A tryptophan stands out on the largely helical surface of this target, RNA polymerase sigma-70 factor from Rhodospirillales. Beside it runs a hydrophobic strip that leads toward a group of acidic side chains. The starting design, a 65-residue minibinder, lay along this site mainly through its first helix, with some contact from its third. None of these binders was made or assayed, and all structures and effects on binding are computed predictions.

Target sequence: MQSGTPETDAALLRRIKAGDAAATALLVDQYLDRIVSYAFRMLSDRAEAEDVAQDTFIRLWRNLDKWRAEAPLIHWLHRVAYNLCIDRLRKKKPVSLEVTGEPADPFQNPAAALLGVELSEAVRAAIEELPDRQRAAIVFVHQEGMGNIETAAIMEISVEAVESLLSRGRRALRKSLAALRPELEGEI

Starting binder: MFEDLSKEQRKIILRGQALVQLKLARNRGGSEEEFREVIEEYIKIGEKFPGFSPEEPYEVFKPFI

Modelled complex:
């Protein structure tokens, strides 16, 4: 099975519209985990990430007639999941998200002698502290492996805006993680 | 809201969400009882809609059980 193309996605969706349970199972098996992973990286909460994934797929089932085979289905799913994540993050923050400035330093574990788990936790915590749109761009590009053009299409912003979000996000991450490096060089 | 949906659309949504729930349960290392609970809830919801077939859940869920 050649998966993940607009053509193969369209074929699956036609079968689902016709009531084909096997096609429904194949689509869920193919895409659910990626959406859960994305939502988890945005929300840092497994239960909320699963709720976002459930809501994303409800939107898919309700809109089978409206999807167009212009891009891989995963792009549409990510757009829905992204918007749901942003909505949830805004409800947790009563003030403007984009004006808060630099992220707080979320983590203090050493990085350089790097126990893989501790570095992964430090990186995750640093990403969690990014402003929401910077975090989304970083996750799409560096965690999901998307290009800037794909990310711009999903977030419905210009490529230049994605580049700006990435520049600011990378700078904030470098600053947060650099605090861990001096503590490791002499004592390891 | 469900009044705006055809019987076929309702079945598609119910089937899709049941499969999503089963895969999430499998990802958590779900027990046989957790899988049964998902199937029972799907049947319980489906029985509220005329024309729903109780046999469909077992056929739909075989790949996940």
């Amino acid at each position: 099975m050649q998966s993940g193309t607009p053509e193969t996605d369209a074929a699956l969706l036609r079968r689902i519209k016709a009531g084909d349970a096997a096609a429904t199972a194949l689509l869920v098996d193919q895409y659910l985990d990626r959406i859960v992973s994305y939502a988890f990286r945005m929300l840092s909460d497994r239960a909320e990430a699963e709720d976002v994934a459930q809501d994303t797929f409800i939107r898919l089932w309700r809109n089978l007639d409206k999807w167009r085979a212009e891009a891989p289905l995963i792009h549409w799913l990510h757009r829905v999941a992204y918007n749901l994540c942003i909505d949830r993050l805004r409800k947790k923050k009563p003030v403007s998200l984009e004006v808060t400035g630099e992220p707080a330093d979320p983590f203090q574990n050493p990085a350089a002698a790097l126990l893989g788990v501790e570095l992964s936790e430090a990186v995750r915590a640093a990403i969690e502290e990014l402003p929401d749109r910077q975090r989304a761009a970083i996750v799409f590009v560096h965690q999901e492996g998307m290009g800037n053009i794909e990310t711009a299409a999903i977030m419905e912003i210009s490529v230049e805006a994605v580049e700006s979000l990435l520049s600011r996000g990378r700078r904030a991450l470098r600053k947060s993680l650099a605090a861990l490096r001096p503590e490791l060089e002499g004592e390891i | 809201m469900f009044e705006d949906l055809s019987k076929e659309q309702r079945k598609i949504i119910l089937r899709g969400q049941a499969l999503v729930q089963l895969k999430l349960a499998r990802n958590r290392g779900g027990s046989e009882e957790e899988f049964r609970e998902v199937i029972e809830e799907y049947i319980k919801i489906g029985e509220k809609f005329p024309g729903f077939s109780p046999e469909e859940p077992y056929e739909v869920f075989k790949p996940f059980i």

Each candidate was built from the best design so far, called the reference, and compared with it. The residues changed always belonged to the binder.

## Candidate 1: Ile12 and Leu24

Two changes were made in the first helix, Ile12 to Val and Leu24 to Met. Ile12 had rested against the target's Ile16 and Lys17, and Leu24 against its Leu32, Glu50 and Gln54. Predicted binding stayed about level, and neither change was kept. Val12 only grazed the target, while Met24 retained the leucine's partners and added the target's Ala53.

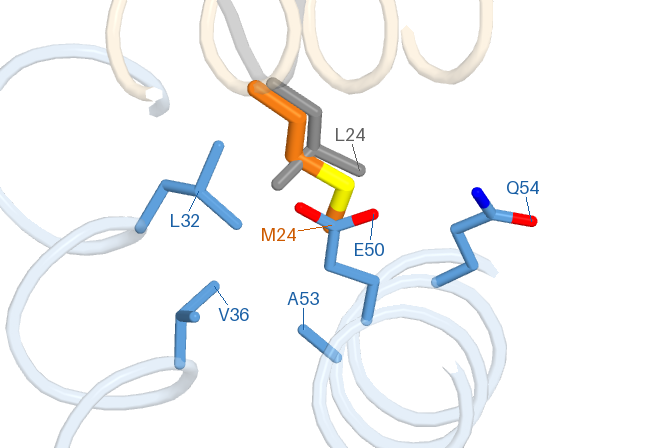
Leu24 to Met near the target's Leu32, Glu50, Ala53 and Gln54, with the old side chain gray, the new one orange and target residues blue. Dashes in these pictures mark polar contacts in a single prediction; a bond that most other predictions lack is treated as absent in the text.

## Candidate 2: Leu24

The change Leu24 to Asp put a negative charge where leucine had met the target's Leu32, Glu50 and Gln54. It was predicted to diminish binding sharply and was discarded. No reliable bound arrangement emerged. A carboxylate here would probably be costly to bury against the target's Leu32 and would be repelled by its Glu50.

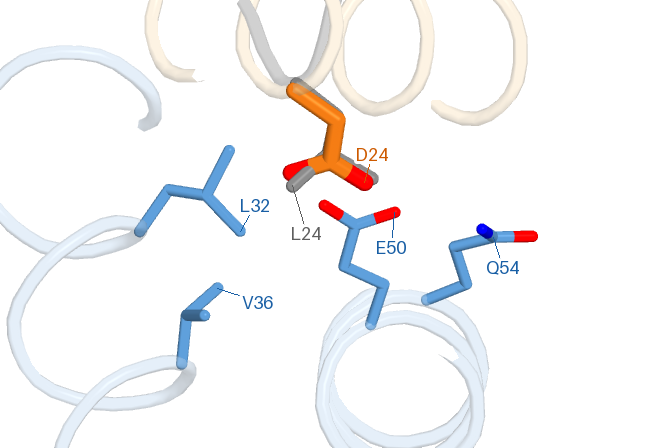
Leu24 to Asp, overlaid on the earlier design's pose, with the target's Leu32, Val36, Glu50 and Gln54.

## Candidate 3: Ile13

In the first helix, Ile13 had leaned on the target's Trp61 and Arg62. Changing Ile13 to Trp was predicted to boost binding, and this candidate became the reference. Trp13 lay against the target's Trp61 alone, and the binder's Val60 left the target's Ala21. A broad aromatic ring may have covered the target's tryptophan better than isoleucine could.

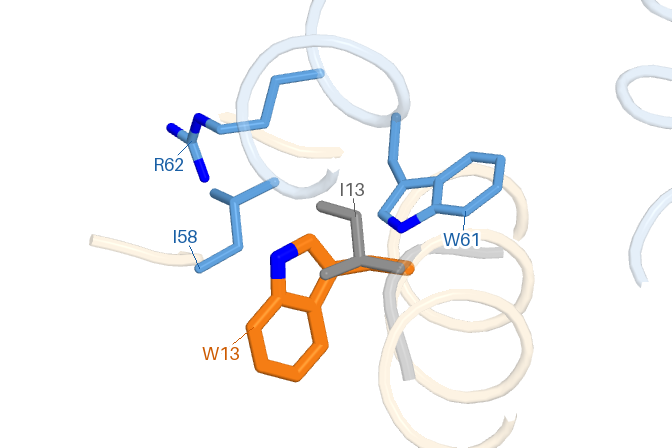
Ile13 to Trp beside the target's Ile58, Trp61 and Arg62.

## Candidate 4: Gly16 and Gln17

This candidate combined Gly16 to Phe with Gln17 to Glu. Gly16 had only brushed the target's Thr24, Val28 and Trp61. Gln17 had packed against the target's Ile58 and Trp61, hydrogen bonding to Trp61 and to the backbone of Gln54 and Ile58. A large fall in binding was predicted, so the pair was dropped.

Phe16 pressed against the target's Thr24, Leu27, Phe57 and Trp61, while Glu17 was left with a hydrogen bond to its Gln54. The ring may have crowded a close approach between helices, though this candidate could not separate the two changes.

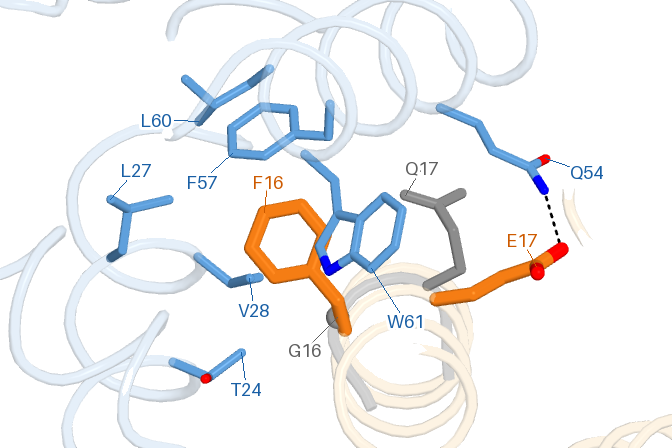
Gly16 to Phe and Gln17 to Glu among the target's Thr24, Leu27, Gln54, Phe57 and Trp61.

## Candidate 5: Phe2

Phe2, in the binder's opening loop, had no lasting contact with the target. Changing Phe2 to Ile made little difference to predicted binding and was not adopted. The isoleucine also stayed clear of the interface.

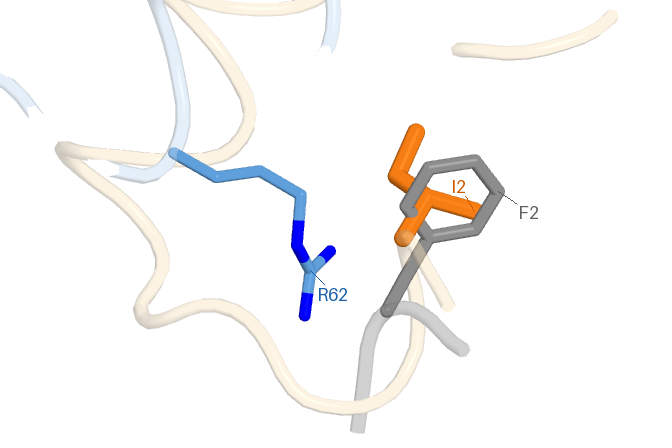
Phe2 to Ile, with the target's Arg62.

## Candidate 6: Gln21 and Asn27

The changes Gln21 to Val and Asn27 to Met replaced first-helix amides that had hydrogen bonded to the target's Gln54 and Asp33, respectively. Binding was predicted to remain much the same, and the reference stood. Each new side chain touched the same partner without a hydrogen bond, and the binder's Lys23 lost its salt bridge to the target's Asp33. Exposed polar contacts may gain little over contact with water.

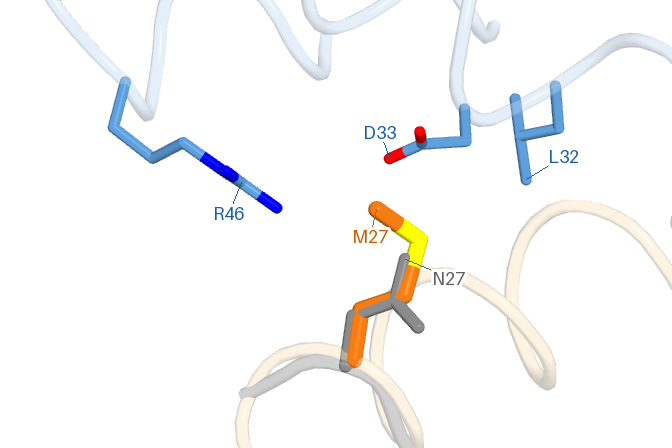
Asn27 to Met near the target's Leu32, Asp33 and Arg46.

## Candidate 7: Arg28

Toward the end of the first helix, Arg28 had formed a salt bridge with the target's Glu50. The change Arg28 to Gln was predicted to diminish binding greatly and was rejected. The shorter, neutral glutamine scarcely reached that glutamate, which suggested that this charge pair anchored one end of the interface.

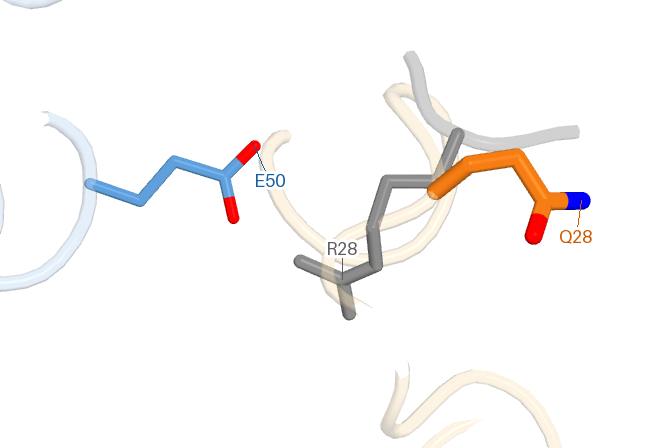
Arg28 to Gln opposite the target's Glu50.

## Candidate 8: Leu24

The change Leu24 to Ile moved the branch point of the side chain touching the target's Leu32, Glu50 and Gln54. With predicted binding essentially unchanged, leucine was retained. Ile24 lost the target's Leu32 but kept the other partners, and some packing appeared elsewhere. The exact hydrophobic shape seemed to matter little.

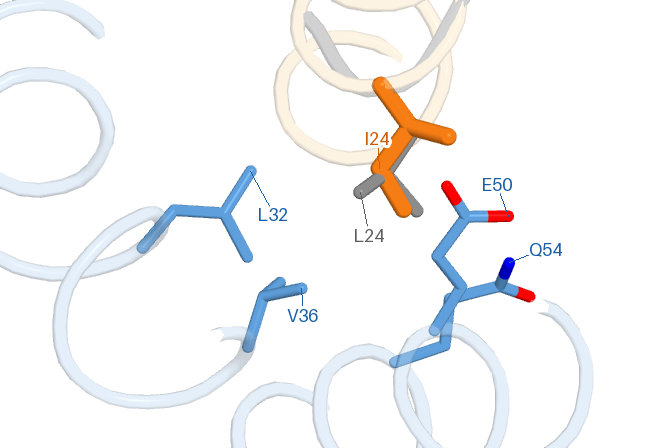
Leu24 to Ile with the target's Leu32, Val36, Glu50 and Gln54.

## Candidate 9: Ile12

In the current reference, Ile12 sat against the target's Lys17, Trp61 and Leu64. Changing Ile12 to Lys diminished predicted binding and was not carried forward. Lys12 touched the target's Lys17 and hydrogen bonded to its backbone, but left Trp61 and Leu64. The likely costs were lost hydrophobic cover and a positive charge beside another lysine.

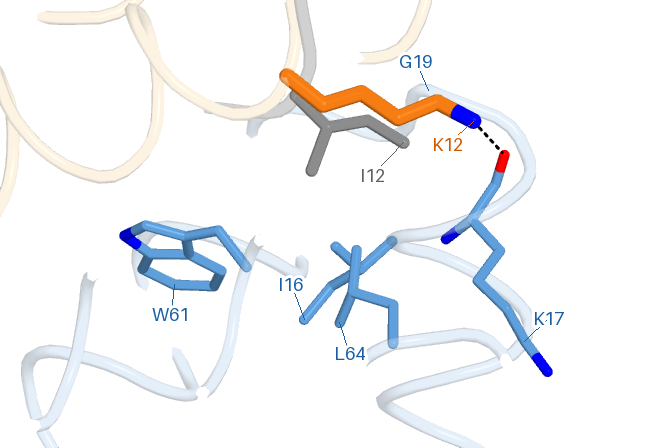
Ile12 to Lys near the target's Ile16, Lys17, Trp61 and Leu64.

## Candidate 10: Gln9 and Gln17

Here Gln9 to Thr accompanied Gln17 to Phe. Gln9 had just skimmed the target's Asp65, whereas Gln17 had its packing and hydrogen bonds around the target's Ile58 and Trp61. Together the changes were predicted to diminish binding, and both were set aside.

Thr9 made no stable contact. Phe17 touched the target's Gln54 and Ile58, with a backbone hydrogen bond to Gln54, but no longer engaged Trp61. Losing that polar partnership was a plausible cause, although neither change was examined alone.

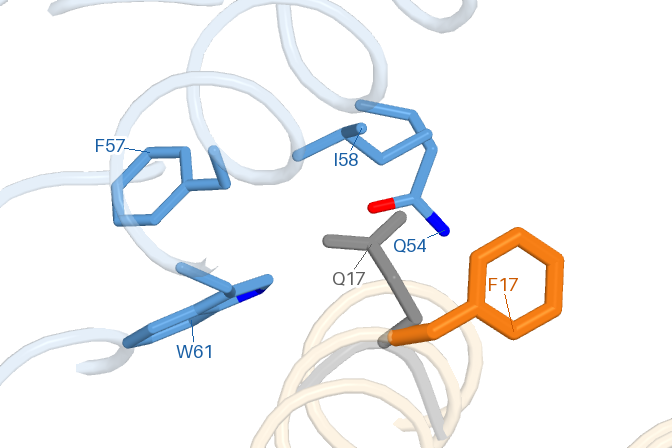
Gln17 to Phe among the target's Gln54, Phe57, Ile58 and Trp61.

## Candidate 11: Leu24

The change Leu24 to Tyr brought a ring to the position facing the target's Leu32, Glu50 and Gln54. No appreciable shift in binding was predicted, and leucine stayed. Tyr24 packed against the target's Leu32, Val36 and Glu50 and hydrogen bonded to the Glu50 backbone. The position apparently had room for varied uncharged, largely hydrophobic side chains.

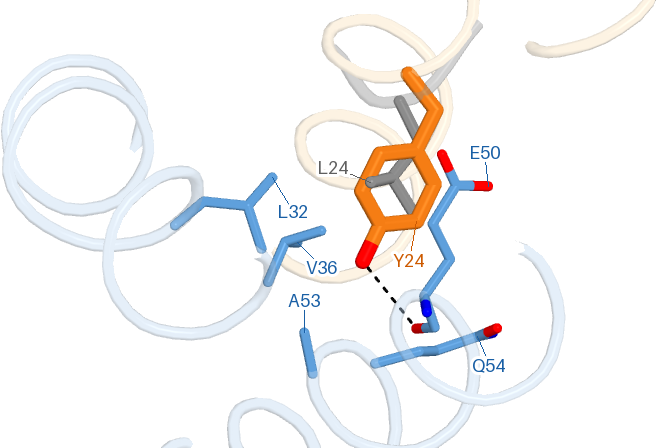
Leu24 to Tyr beside the target's Leu32, Val36 and Glu50.

## Candidate 12: Val20 and Arg28

This candidate paired Val20 to Phe with Arg28 to Lys. Val20, midway along the first helix, had nestled among the target's Val28, Leu32, Gln54 and Phe57, and Arg28 had paired with its Glu50. Predicted binding was diminished, so the reference held.

Lys28 preserved the salt bridge, while Phe20 exchanged the target's Val28 for Ala53. The ring may have been too large for the valine's niche, but lysine could also have been a poorer partner than arginine.

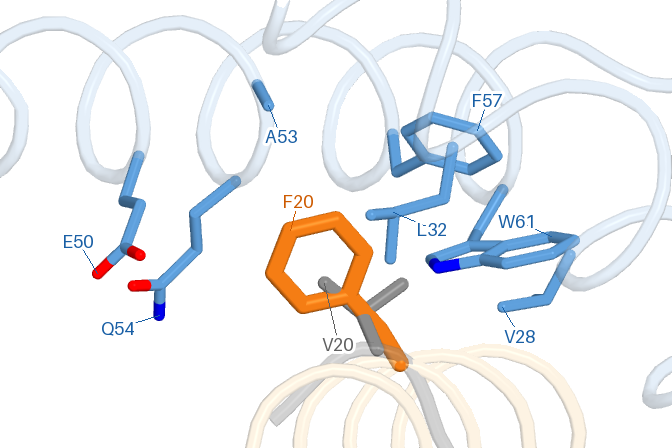
Val20 to Phe among the target's Val28, Leu32, Ala53, Gln54 and Phe57.

## Candidate 13: Phe61

The binder's Phe61, in its third helix, had no persistent contact with the target. Changing Phe61 to Leu was predicted to boost binding, giving a new reference. Leu61 was equally detached from the target. The binder's Ile12 gained contact with the target's Ile16, and its Arg15 lost a hydrogen bond to the target's Gly19 backbone. These shifts did not readily explain the gain, which may have come from packing within the binder.

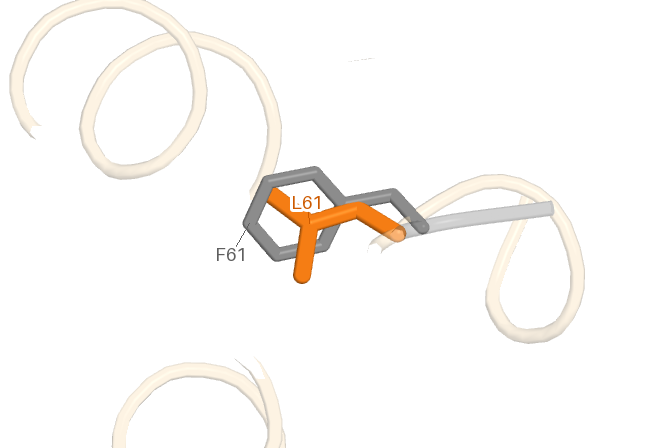
Phe61 to Leu in the binder, with no target residue near enough to show.

## Candidate 14: Asn27

The change Asn27 to Gly removed the side chain that had hydrogen bonded to the target's Asp33. Binding was predicted to hold steady, and asparagine was kept. Gly27 made no lasting contact, so, as in candidate 6, that bond appeared dispensable.

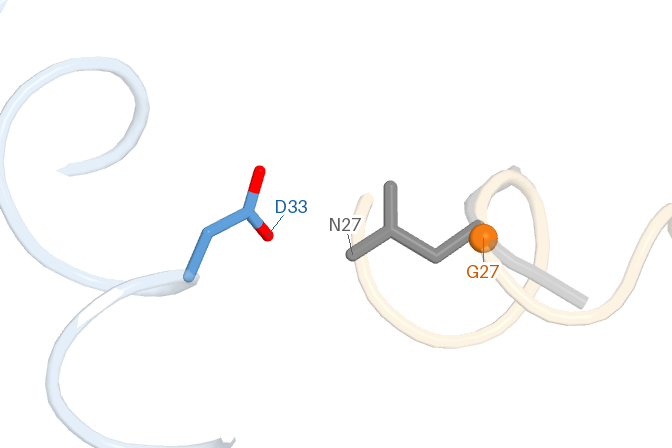
Asn27 to Gly near the target's Asp33.

## Candidate 15: Met1 and Leu19

Two side chains were shortened, Met1 to Ser and Leu19 to Ala. The backbone of Met1, in the opening loop, had hydrogen bonded to the target's Arg62, and Leu19, in the first helix, had lain against its Thr24 and Ala25. The pair boosted predicted binding and was carried forward as the reference.

Ser1 hardly touched the target's Arg62, and Ala19 met its Val28. The binder's Arg26 gained a salt bridge to the target's Asp29, and its Pro63 reached the target's Ala21, while its Trp13 left the target's Trp61. A smaller residue at 19 may have let the helix settle differently, but neither change could be credited alone.

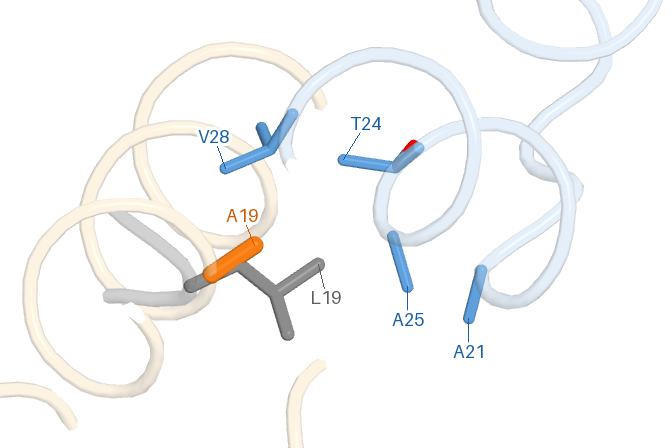
Leu19 to Ala with the target's Ala21, Thr24, Ala25 and Val28.

## Candidate 16: Lys23

Lys23, in the first helix, had lain across the target's Val28 and Leu32 and formed a salt bridge with its Asp33. Changing Lys23 to Arg had a negligible predicted effect and was not retained. Arg23 kept those contacts and also paired with the target's Asp29, perhaps adding little because the binder's Arg26 already did so.

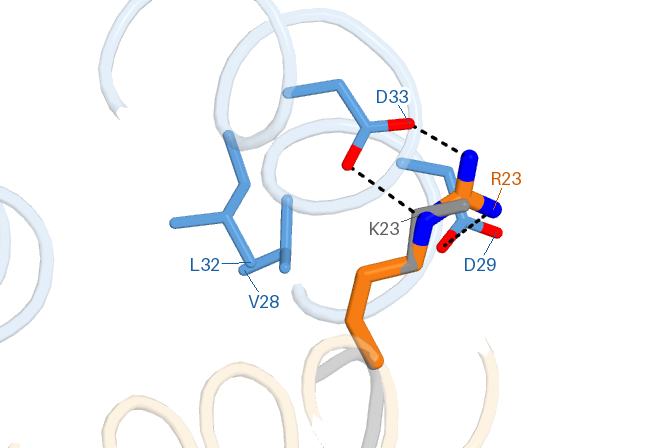
Lys23 to Arg beside the target's Val28, Asp29, Leu32 and Asp33.

## Candidate 17: Ile65

The change Ile65 to Leu altered the binder's terminal loop residue, which had no regular contact with the target. Predicted binding scarcely moved, and the reference remained. Leucine likewise stayed off the interface.

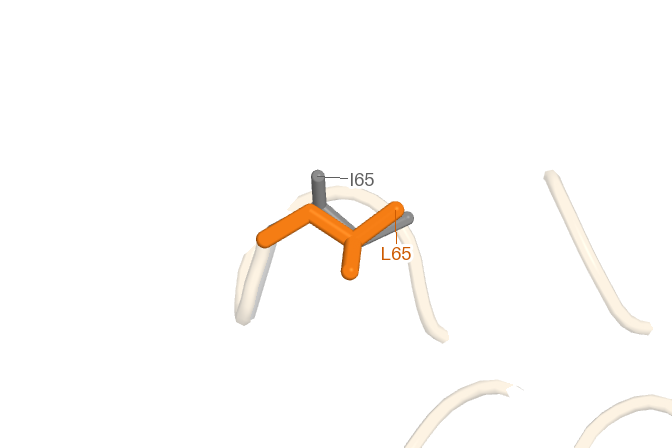
Ile65 to Leu, with no target residue close enough to draw.

## Candidate 18: Gln17

The change Gln17 to Glu was now made alone. Gln17 had packed against the target's Ile58 and Trp61 and hydrogen bonded to the latter. Binding was predicted to be about the same, so glutamine stayed. Glu17 preserved these contacts and added a hydrogen bond to the target's Gln54. This pointed to Phe16 as the likelier problem in candidate 4, although the reference had changed in between.

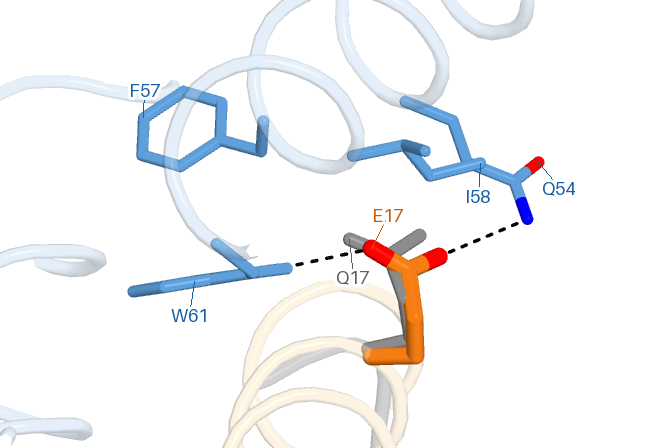
Gln17 to Glu among the target's Gln54, Phe57, Ile58 and Trp61.

## What the predictions favored

Candidate 15 was the best design overall, carrying Met1 to Ser, Ile13 to Trp, Leu19 to Ala and Phe61 to Leu. It was predicted to bind far better than the starting design, with a confidently modelled interface.

Final binder: SFEDLSKEQRKIWLRGQAAVQLKLARNRGGSEEEFREVIEEYIKIGEKFPGFSPEEPYEVLKPFI

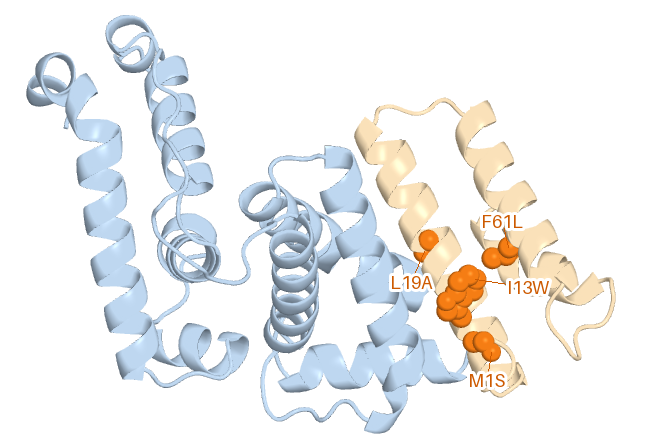
The whole final complex, with the target pale blue, the binder pale orange and side chains that differ from the start as orange spheres.

The binder's first helix carried most of the interface. Around the target's Trp61, the predictions favored a hydrophobic residue at binder position 12, tryptophan at 13 (which ended against the target's Ile58), and a hydrogen-bonding glutamine or glutamate at 17. Along the target's Val28, Leu32 and Phe57, the best design had small residues at 16, 19 and 20, although the evidence for each came from paired changes. Position 24 accepted several largely hydrophobic shapes.

At the acidic end, the predictions favored arginine at binder position 28 opposite the target's Glu50. Basic residues at 23 and 26 complemented the target's Asp33 and Asp29, while position 27 was permissive. The choices to avoid were aspartate at 24, a neutral glutamine at 28, lysine at 12 and, less certainly, phenylalanine at 16, 17 or 20.